# Designing a minibinder for a cyanovirin-N domain protein

The target is a cyanovirin-N domain-containing protein from Sordariomycetes fungi, possibly just one domain of it. Its binding site combines an extended, largely hydrophobic strand with a neighbouring surface of loops and aromatic side chains. All structures and outcomes here are computational estimates, and none has been measured.

Target sequence: MLFGRDFIPTVLALALSATSAEATIAIGTAAGFNVMWVDGTDPCRWTRINNQPDNPCNIHLANGLSGNGFKYMLEGCGGPLWLVNDDGSFNSNCRSASANLACNVHRTYLC

Starting binder, 89 residues: MSKMEETLDFMTELLLAGEAEMIEVQVTASDGKTFDFRLIQDENGDFYLYAFSKDKKDEDFVEAVKQQKEIMKKLEKKYGSKFHIILQN

The binder's first strand pairs with the target strand running from Ile8 to Ala15. Its helices lie against the target's Arg5, Phe7, Pro9 and Leu14, while its other strands reach the target's Pro80 and Trp82.

Each variant is built from and compared with the reference, the best design so far. Residues belong to the binder unless assigned to the target.

## Leucine 14 to glutamate

Leu14, in the first helix, packs against the target's own Leu14. With this swap in the binder, predicted affinity rises, and the variant becomes the reference.

Glu14 only grazes that leucine, while Phe10 now meets target Val11. The helix may settle differently, but the contacts do not clearly explain the gain.

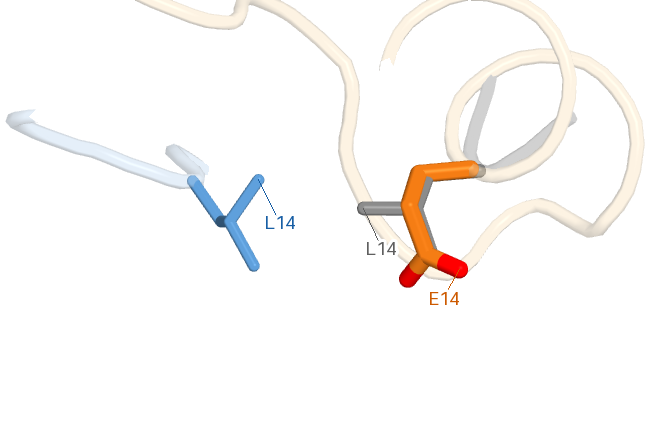
Leucine 14 to glutamate beside target Leu14, with the old side chain gray, the new one orange and target residues blue. Each close-up shows one of several predicted models, with close polar atoms joined by dashes; the text goes by what most predictions agree on, which may be fewer bonds.

## Valine 25 to leucine, glutamate 43 to lysine

Val25, in the first strand, rests on target Pro9, Thr10 and Val11. Glu43, in a loop, lies against target Arg95 and hydrogen-bonds to target Ser96. Predicted affinity drops sharply, so the reference stands.

Leu25 loses target Val11, and Lys43 makes no lasting contact. Lysine may be repelled by the arginine, although either swap could be responsible.

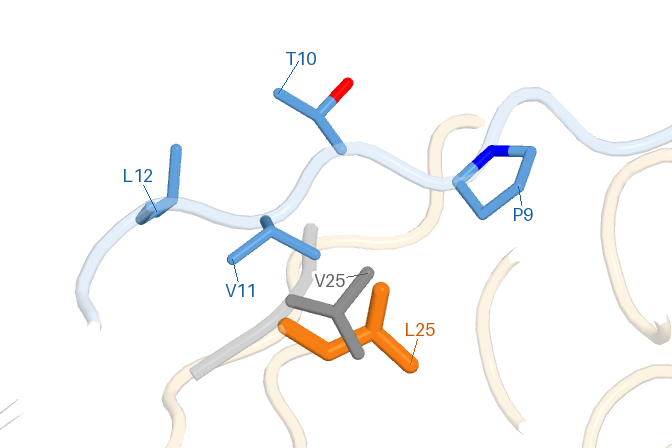
Valine 25 to leucine with target Pro9, Thr10, Val11 and Leu12.

## Glutamate 24 to leucine

Glu24 pairs through its backbone with target Leu12 and Ala13, and packs on that leucine. This variant is expected to come out level with the reference, which is retained.

Leu24 keeps the same contacts. The pairing uses main-chain atoms, which probably explains why the charge matters little.

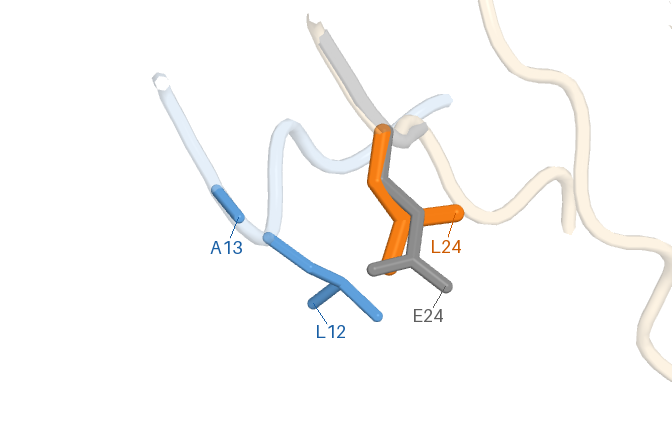
Glutamate 24 to leucine beside target Leu12 and Ala13.

## Methionine 4 to valine, threonine 7 to tyrosine, glutamine 26 to leucine, isoleucine 86 to threonine

Met4 touches target Phe7 and Pro9, and Thr7 shares that proline. Gln26 pairs with target Thr10 and packs on target Leu12, while Ile86 skims target Gly78 and Gly79. In silico, affinity declines steeply, and the swaps are discarded.

The variant cannot be placed reliably on the target. Tyrosine might crowd the proline, but no single cause can be identified.

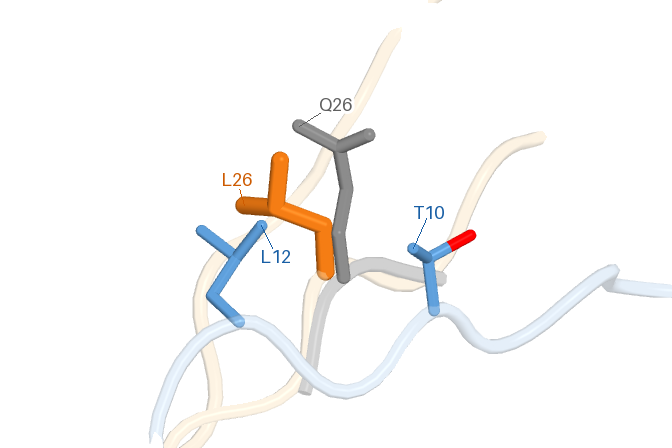
Glutamine 26 to leucine with target Thr10 and Leu12.

## Alanine 20 to lysine, valine 25 to serine, glutamate 43 to proline, tyrosine 48 to leucine

Ala20 touches target Leu14, Val25 covers the target's Pro9 to Val11, Glu43 meets target Arg95 and Ser96, and Tyr48 lies on target Gly79 and Pro80. The computed outcome is strongly negative for binding, leaving the reference unchanged.

No dependable binding arrangement emerges. Serine offers less hydrophobic surface and proline cannot donate hydrogen bonds, so several parts of the interface may suffer together.

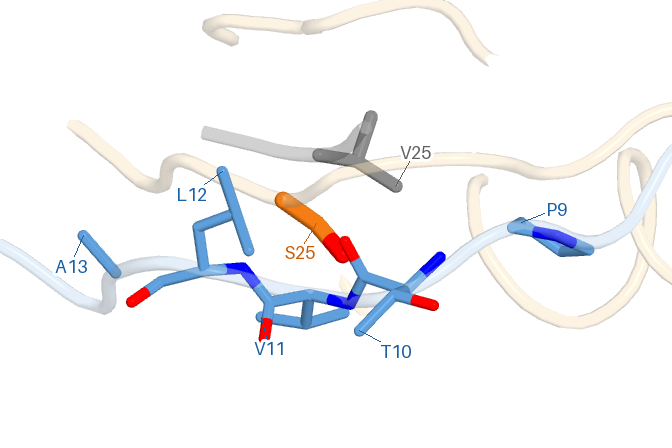
Valine 25 to serine, laid onto the earlier design's pose, with target Pro9 through Ala13.

## Arginine 38 to asparagine, alanine 64 to leucine

Arg38, in the second strand, forms a salt bridge with target Glu75. Ala64, in the second helix, touches target Phe7. The variant is predicted to perform better and becomes the reference.

Asn38 gives up the salt bridge and just brushes target Trp82, while Leu64 stays on the phenylalanine. Met22, Val27 and Tyr50 gain packing on the target's Trp82, Pro9 and Pro80, respectively. Better nonpolar fit may outweigh lost polar contacts, though neither swap can be credited alone.

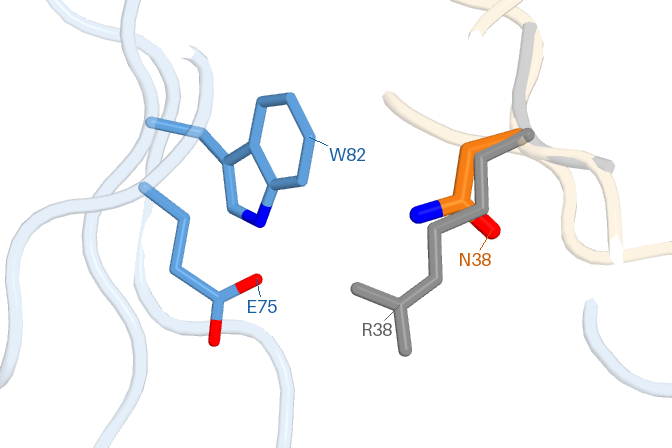
Arginine 38 to asparagine with target Glu75 and Trp82.

## Glutamate 19 to leucine, alanine 20 to aspartate, glutamate 21 to glutamine, isoleucine 40 to valine

Glu19 grazes target Leu16, and Ala20 touches target Leu14. Glu21 hydrogen-bonds to target Ala15, Ser17 and Asn93 and packs on target Leu16 and Phe90. Ile40 spans target Pro80 and Trp82. Together these swaps make predicted affinity fall heavily, and none is kept.

Gln21 loses the target's Ala15, Leu16 and Ser17, Val40 no longer reaches the tryptophan, and Asp20 sets a charge against the target's Leu14. The end of the strand pairing may be coming undone.

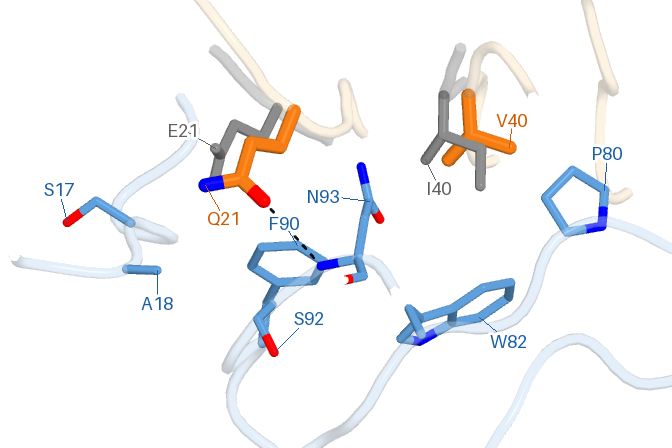
Glutamate 21 to glutamine and isoleucine 40 to valine, with target residues including Ser17, Pro80, Trp82, Phe90 and Asn93.

## Threonine 7 to glutamate, valine 27 to arginine, isoleucine 40 to methionine, leucine 64 to alanine

Thr7, Val27 and Leu64 cover the target's Phe7 and Pro9 between them, while Ile40 sits on target Pro80 and Trp82. Computed affinity registers a large fall, so the reference stays.

The complex has no trustworthy predicted arrangement. Placing Glu7 and Arg27 on a nonpolar patch is a plausible cause, since burying charge is costly.

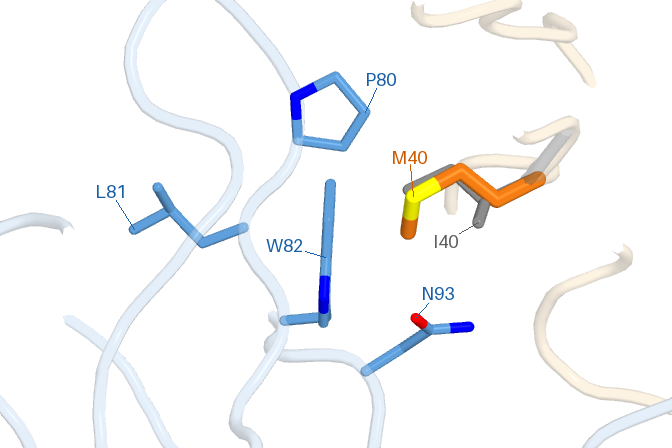
Isoleucine 40 to methionine, laid onto the earlier design's pose, with target Pro80, Leu81, Trp82 and Asn93.

## Glutamate 19 to lysine

Glu19 sits in a loop, in light contact with target Leu16. If tested, the variant should roughly match the reference, and it is not adopted.

Lys19 touches that leucine just as lightly. This position seems too peripheral for charge reversal to matter much.

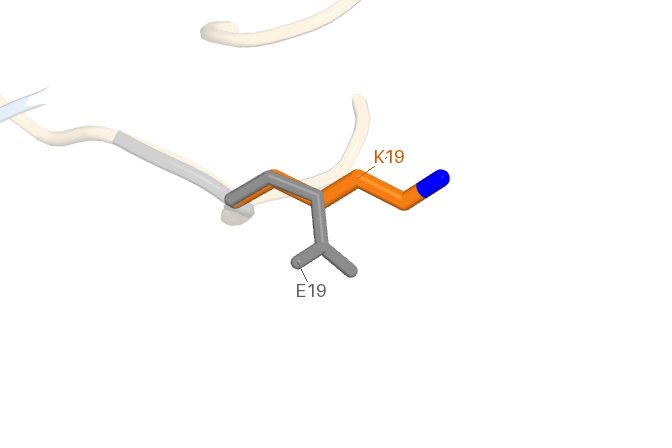
Glutamate 19 to lysine, with no target residue close enough to be drawn.

## Glutamate 19 to lysine, glutamate 24 to leucine, asparagine 38 to arginine, leucine 39 to phenylalanine

Glu19 grazes target Leu16, Glu24 pairs with target Leu12 and Ala13, and Asn38 brushes target Trp82. Leu39 has no persistent target contact. In silico, affinity improves, and all these swaps enter the reference.

The restored Arg38 now packs on the tryptophan, a partner that suits its flat, charged tip. Leu24 preserves the pairing, and Phe39 makes no steady contact. Met11 gains target Val11 and Ile86 gains target Gly78, while Val25 loses its packing. Lys19 and Leu24 each made little difference in earlier variants, which suggests a role for Arg38, Phe39 or the combination.

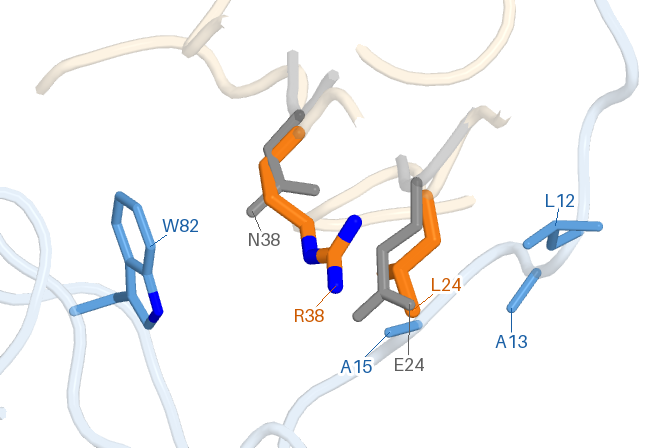
Glutamate 24 to leucine and asparagine 38 to arginine, with target Leu12, Ala13, Ala15 and Trp82.

## Tyrosine 50 to methionine

Tyr50, in the third strand, hydrogen-bonds to the backbone of target Gly76 and Pro80, and packs on both and on target Trp82. The computed result is strongly unfavorable for binding, and tyrosine stays.

Met50 keeps those packing partners and adds target Gly79, but the hydrogen bonds vanish. Nonpolar contact apparently cannot replace a hydroxyl held in position by a rigid ring.

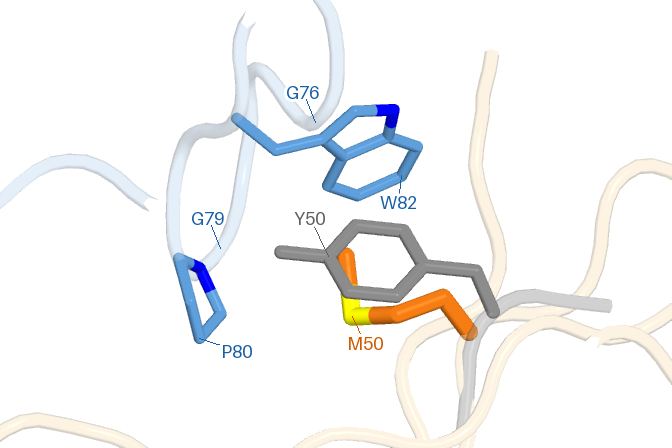
Tyrosine 50 to methionine with target Gly76, Gly79, Pro80 and Trp82.

## Threonine 28 to valine, glutamate 63 to glutamine

Thr28 pairs with the backbone of target Ile8, and Glu63 lies against target Arg5 and Phe7. The variant is predicted to perform on par with the reference, which remains in place.

Both new residues keep these contacts. Similar shape seems sufficient, even without the hydroxyl or the negative charge.

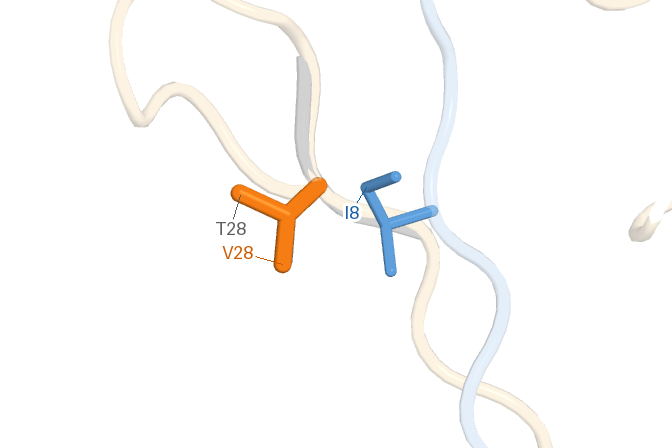
Threonine 28 to valine beside target Ile8.

## Methionine 22 to glutamine, leucine 24 to proline

Met22 pairs with target Ala15 and packs on target Trp82 and Phe90. Leu24 pairs with target Leu12 and Ala13. With both swaps in place, predicted affinity falls, and they are dropped.

Pro24 lacks an amide hydrogen and loses the backbone bond to the alanine. Gln22 keeps its contacts but brings a polar group against aromatic rings. Either could account for the decline.

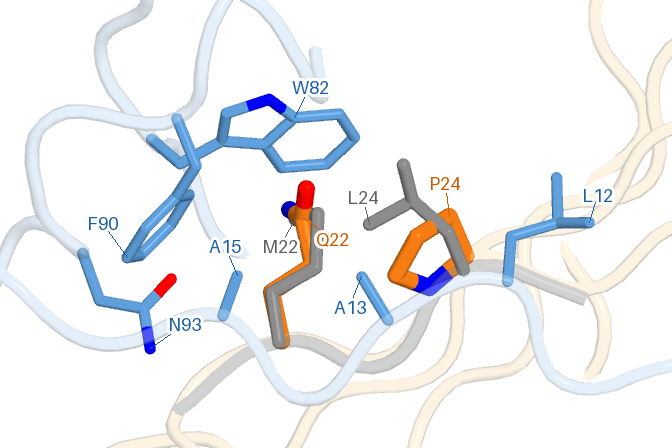
Methionine 22 to glutamine and leucine 24 to proline, with target residues including Leu12, Ala13, Trp82 and Phe90.

## Methionine 4 to leucine, glutamate 21 to glycine, isoleucine 40 to methionine, leucine 64 to alanine

Met4 touches target Phe7 and Pro9, and Leu64 shares that phenylalanine. Glu21 engages the target's Ala15 to Ser17, Phe90 and Asn93, while Ile40 covers target Pro80 and Trp82. Computed affinity is essentially flat, and the reference holds.

Leu4 and Ala64 keep their partners, and Met40 trades the tryptophan for target Asn93. Gly21 loses all side-chain contacts but retains backbone bonds to target Ala15 and Asn93. The earlier Gln21 variant lost the Ala15 bond, so the backbone may matter most here.

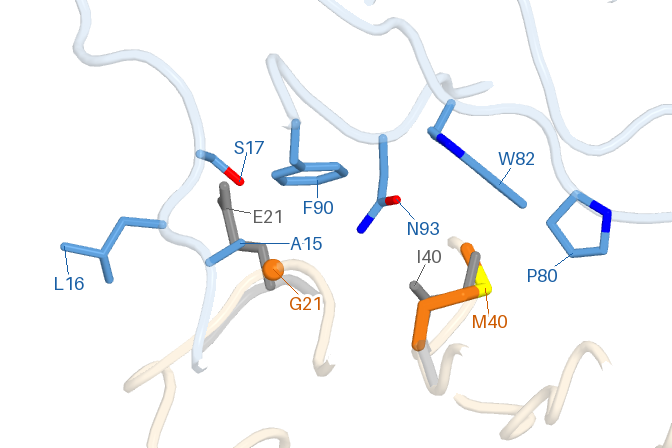
Glutamate 21 to glycine and isoleucine 40 to methionine, with target residues including Ala15, Ser17, Pro80, Trp82 and Asn93.

## Glutamate 43 to arginine

Glu43 packs against target Arg95 and Ser96 and hydrogen-bonds to the serine's side chain and backbone. The variant is expected to come out behind the reference and is set aside.

Arg43 loses those bonds and puts its positive charge beside the target's arginine. Repulsion and lost hydrogen bonding probably both contribute, consistent with the earlier Lys43 variant.

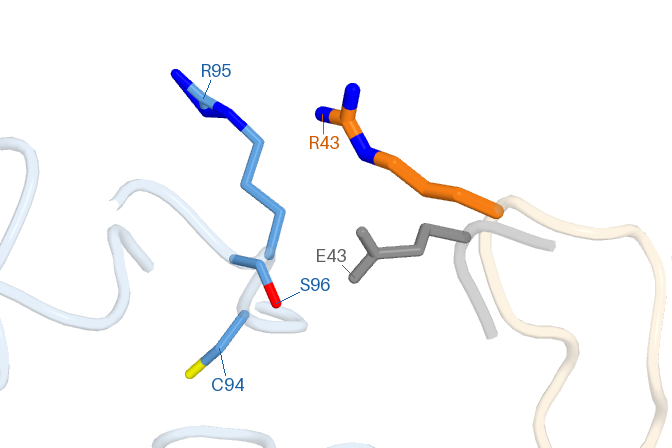
Glutamate 43 to arginine with target Cys94, Arg95 and Ser96.

## Methionine 22 to isoleucine, leucine 24 to phenylalanine, glutamine 26 to tyrosine, isoleucine 86 to tyrosine

Met22, Leu24 and Gln26 pair along the target strand, with Met22 also touching target Trp82 and Phe90. Ile86 rests on target Gly78. In silico, affinity declines greatly, and the reference is kept.

The pairing survives, and the new aromatic residues add contacts, including a hydrogen bond from Tyr86 to target Gly78. However, Ile40 loses target Trp82, and Gln88 loses its bond to target Cys77. Added bulk may disturb the fit, but the contacts hardly explain so large a drop.

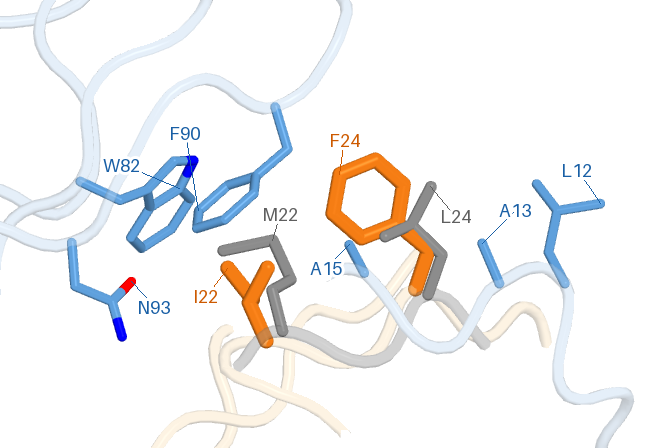
Methionine 22 to isoleucine and leucine 24 to phenylalanine, with target residues including Leu12, Ala13, Trp82 and Phe90.

## Phenylalanine 10 to leucine, glutamate 63 to arginine

Phe10 packs on target Val11, and Glu63 on target Arg5 and Phe7. The computed outcome is about neutral for binding, so neither swap is carried forward.

Leu10 loses the valine, and Arg63 keeps only the phenylalanine. The salt bridges from Glu59 and Asp60 to target Arg5 also disappear, suggesting that they contribute little.

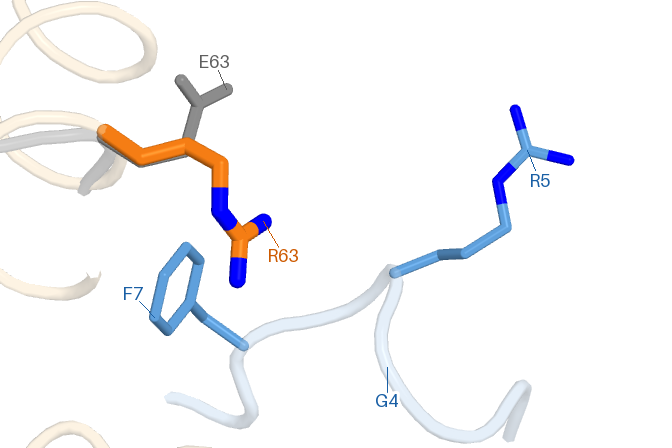
Glutamate 63 to arginine with target Gly4, Arg5 and Phe7.

## Tyrosine 50 to leucine

Tyr50 bonds to the backbone of target Gly76 and Pro80 while packing on both and on target Trp82. The variant is predicted to perform far worse than the reference and is discarded.

Leu50 reaches only the tryptophan, which Met22 and Ile40 no longer pack against. Like methionine, leucine lacks the ring and hydroxyl, the likely reason for both losses.

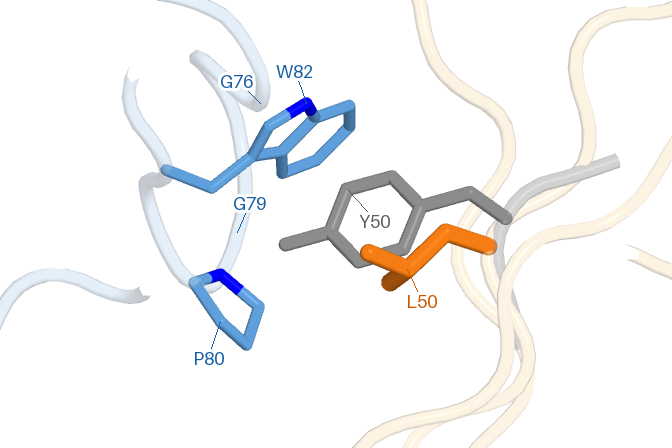
Tyrosine 50 to leucine with target Gly76, Gly79, Pro80 and Trp82.

## What this target wants from a binder

The best design carries Glu14, Lys19, Leu24, Phe39 and Leu64, with Arg38 restored. It is predicted to bind far better than the starting design, and its modelled interface is confident.

Final sequence: MSKMEETLDFMTEELLAGKAEMILVQVTASDGKTFDFRFIQDENGDFYLYAFSKDKKDEDFVELVKQQKEIMKKLEKKYGSKFHIILQN

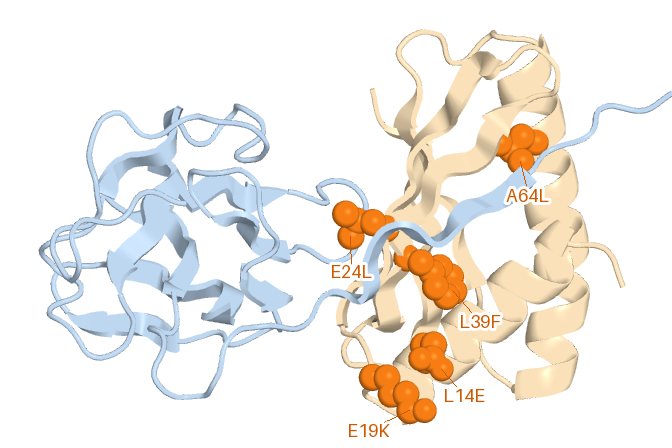
The final complex, with the target pale blue, the binder pale orange and side chains that differ from the start as orange spheres.

The predictions favor unbroken backbone pairing between binder positions 21, 22, 24, 26 and 28 and the target's Ile8 to Ala15. Side chains can vary at 21, 24 and 28, but proline at 24 interrupts the pairing, and a cluster of bulky replacements fares badly.

The clearest side-chain preferences, each isolated by single swaps, are at 50 and 43. Position 50 favors tyrosine, which bonds to the target backbone while packing on target Trp82. Position 43 favors glutamate beside target Arg95 and Ser96. Avoid purely nonpolar substitutes at the first and positive charge at the second.

More tentatively, the predictions favor Met22, Arg38 and Ile40 around target Trp82, and uncharged, modestly sized residues at 4, 7, 27 and 64 over target Phe7 and Pro9. Position 14 favors glutamate over leucine for unclear reasons, while charge at 19 and 63 appears largely free to vary.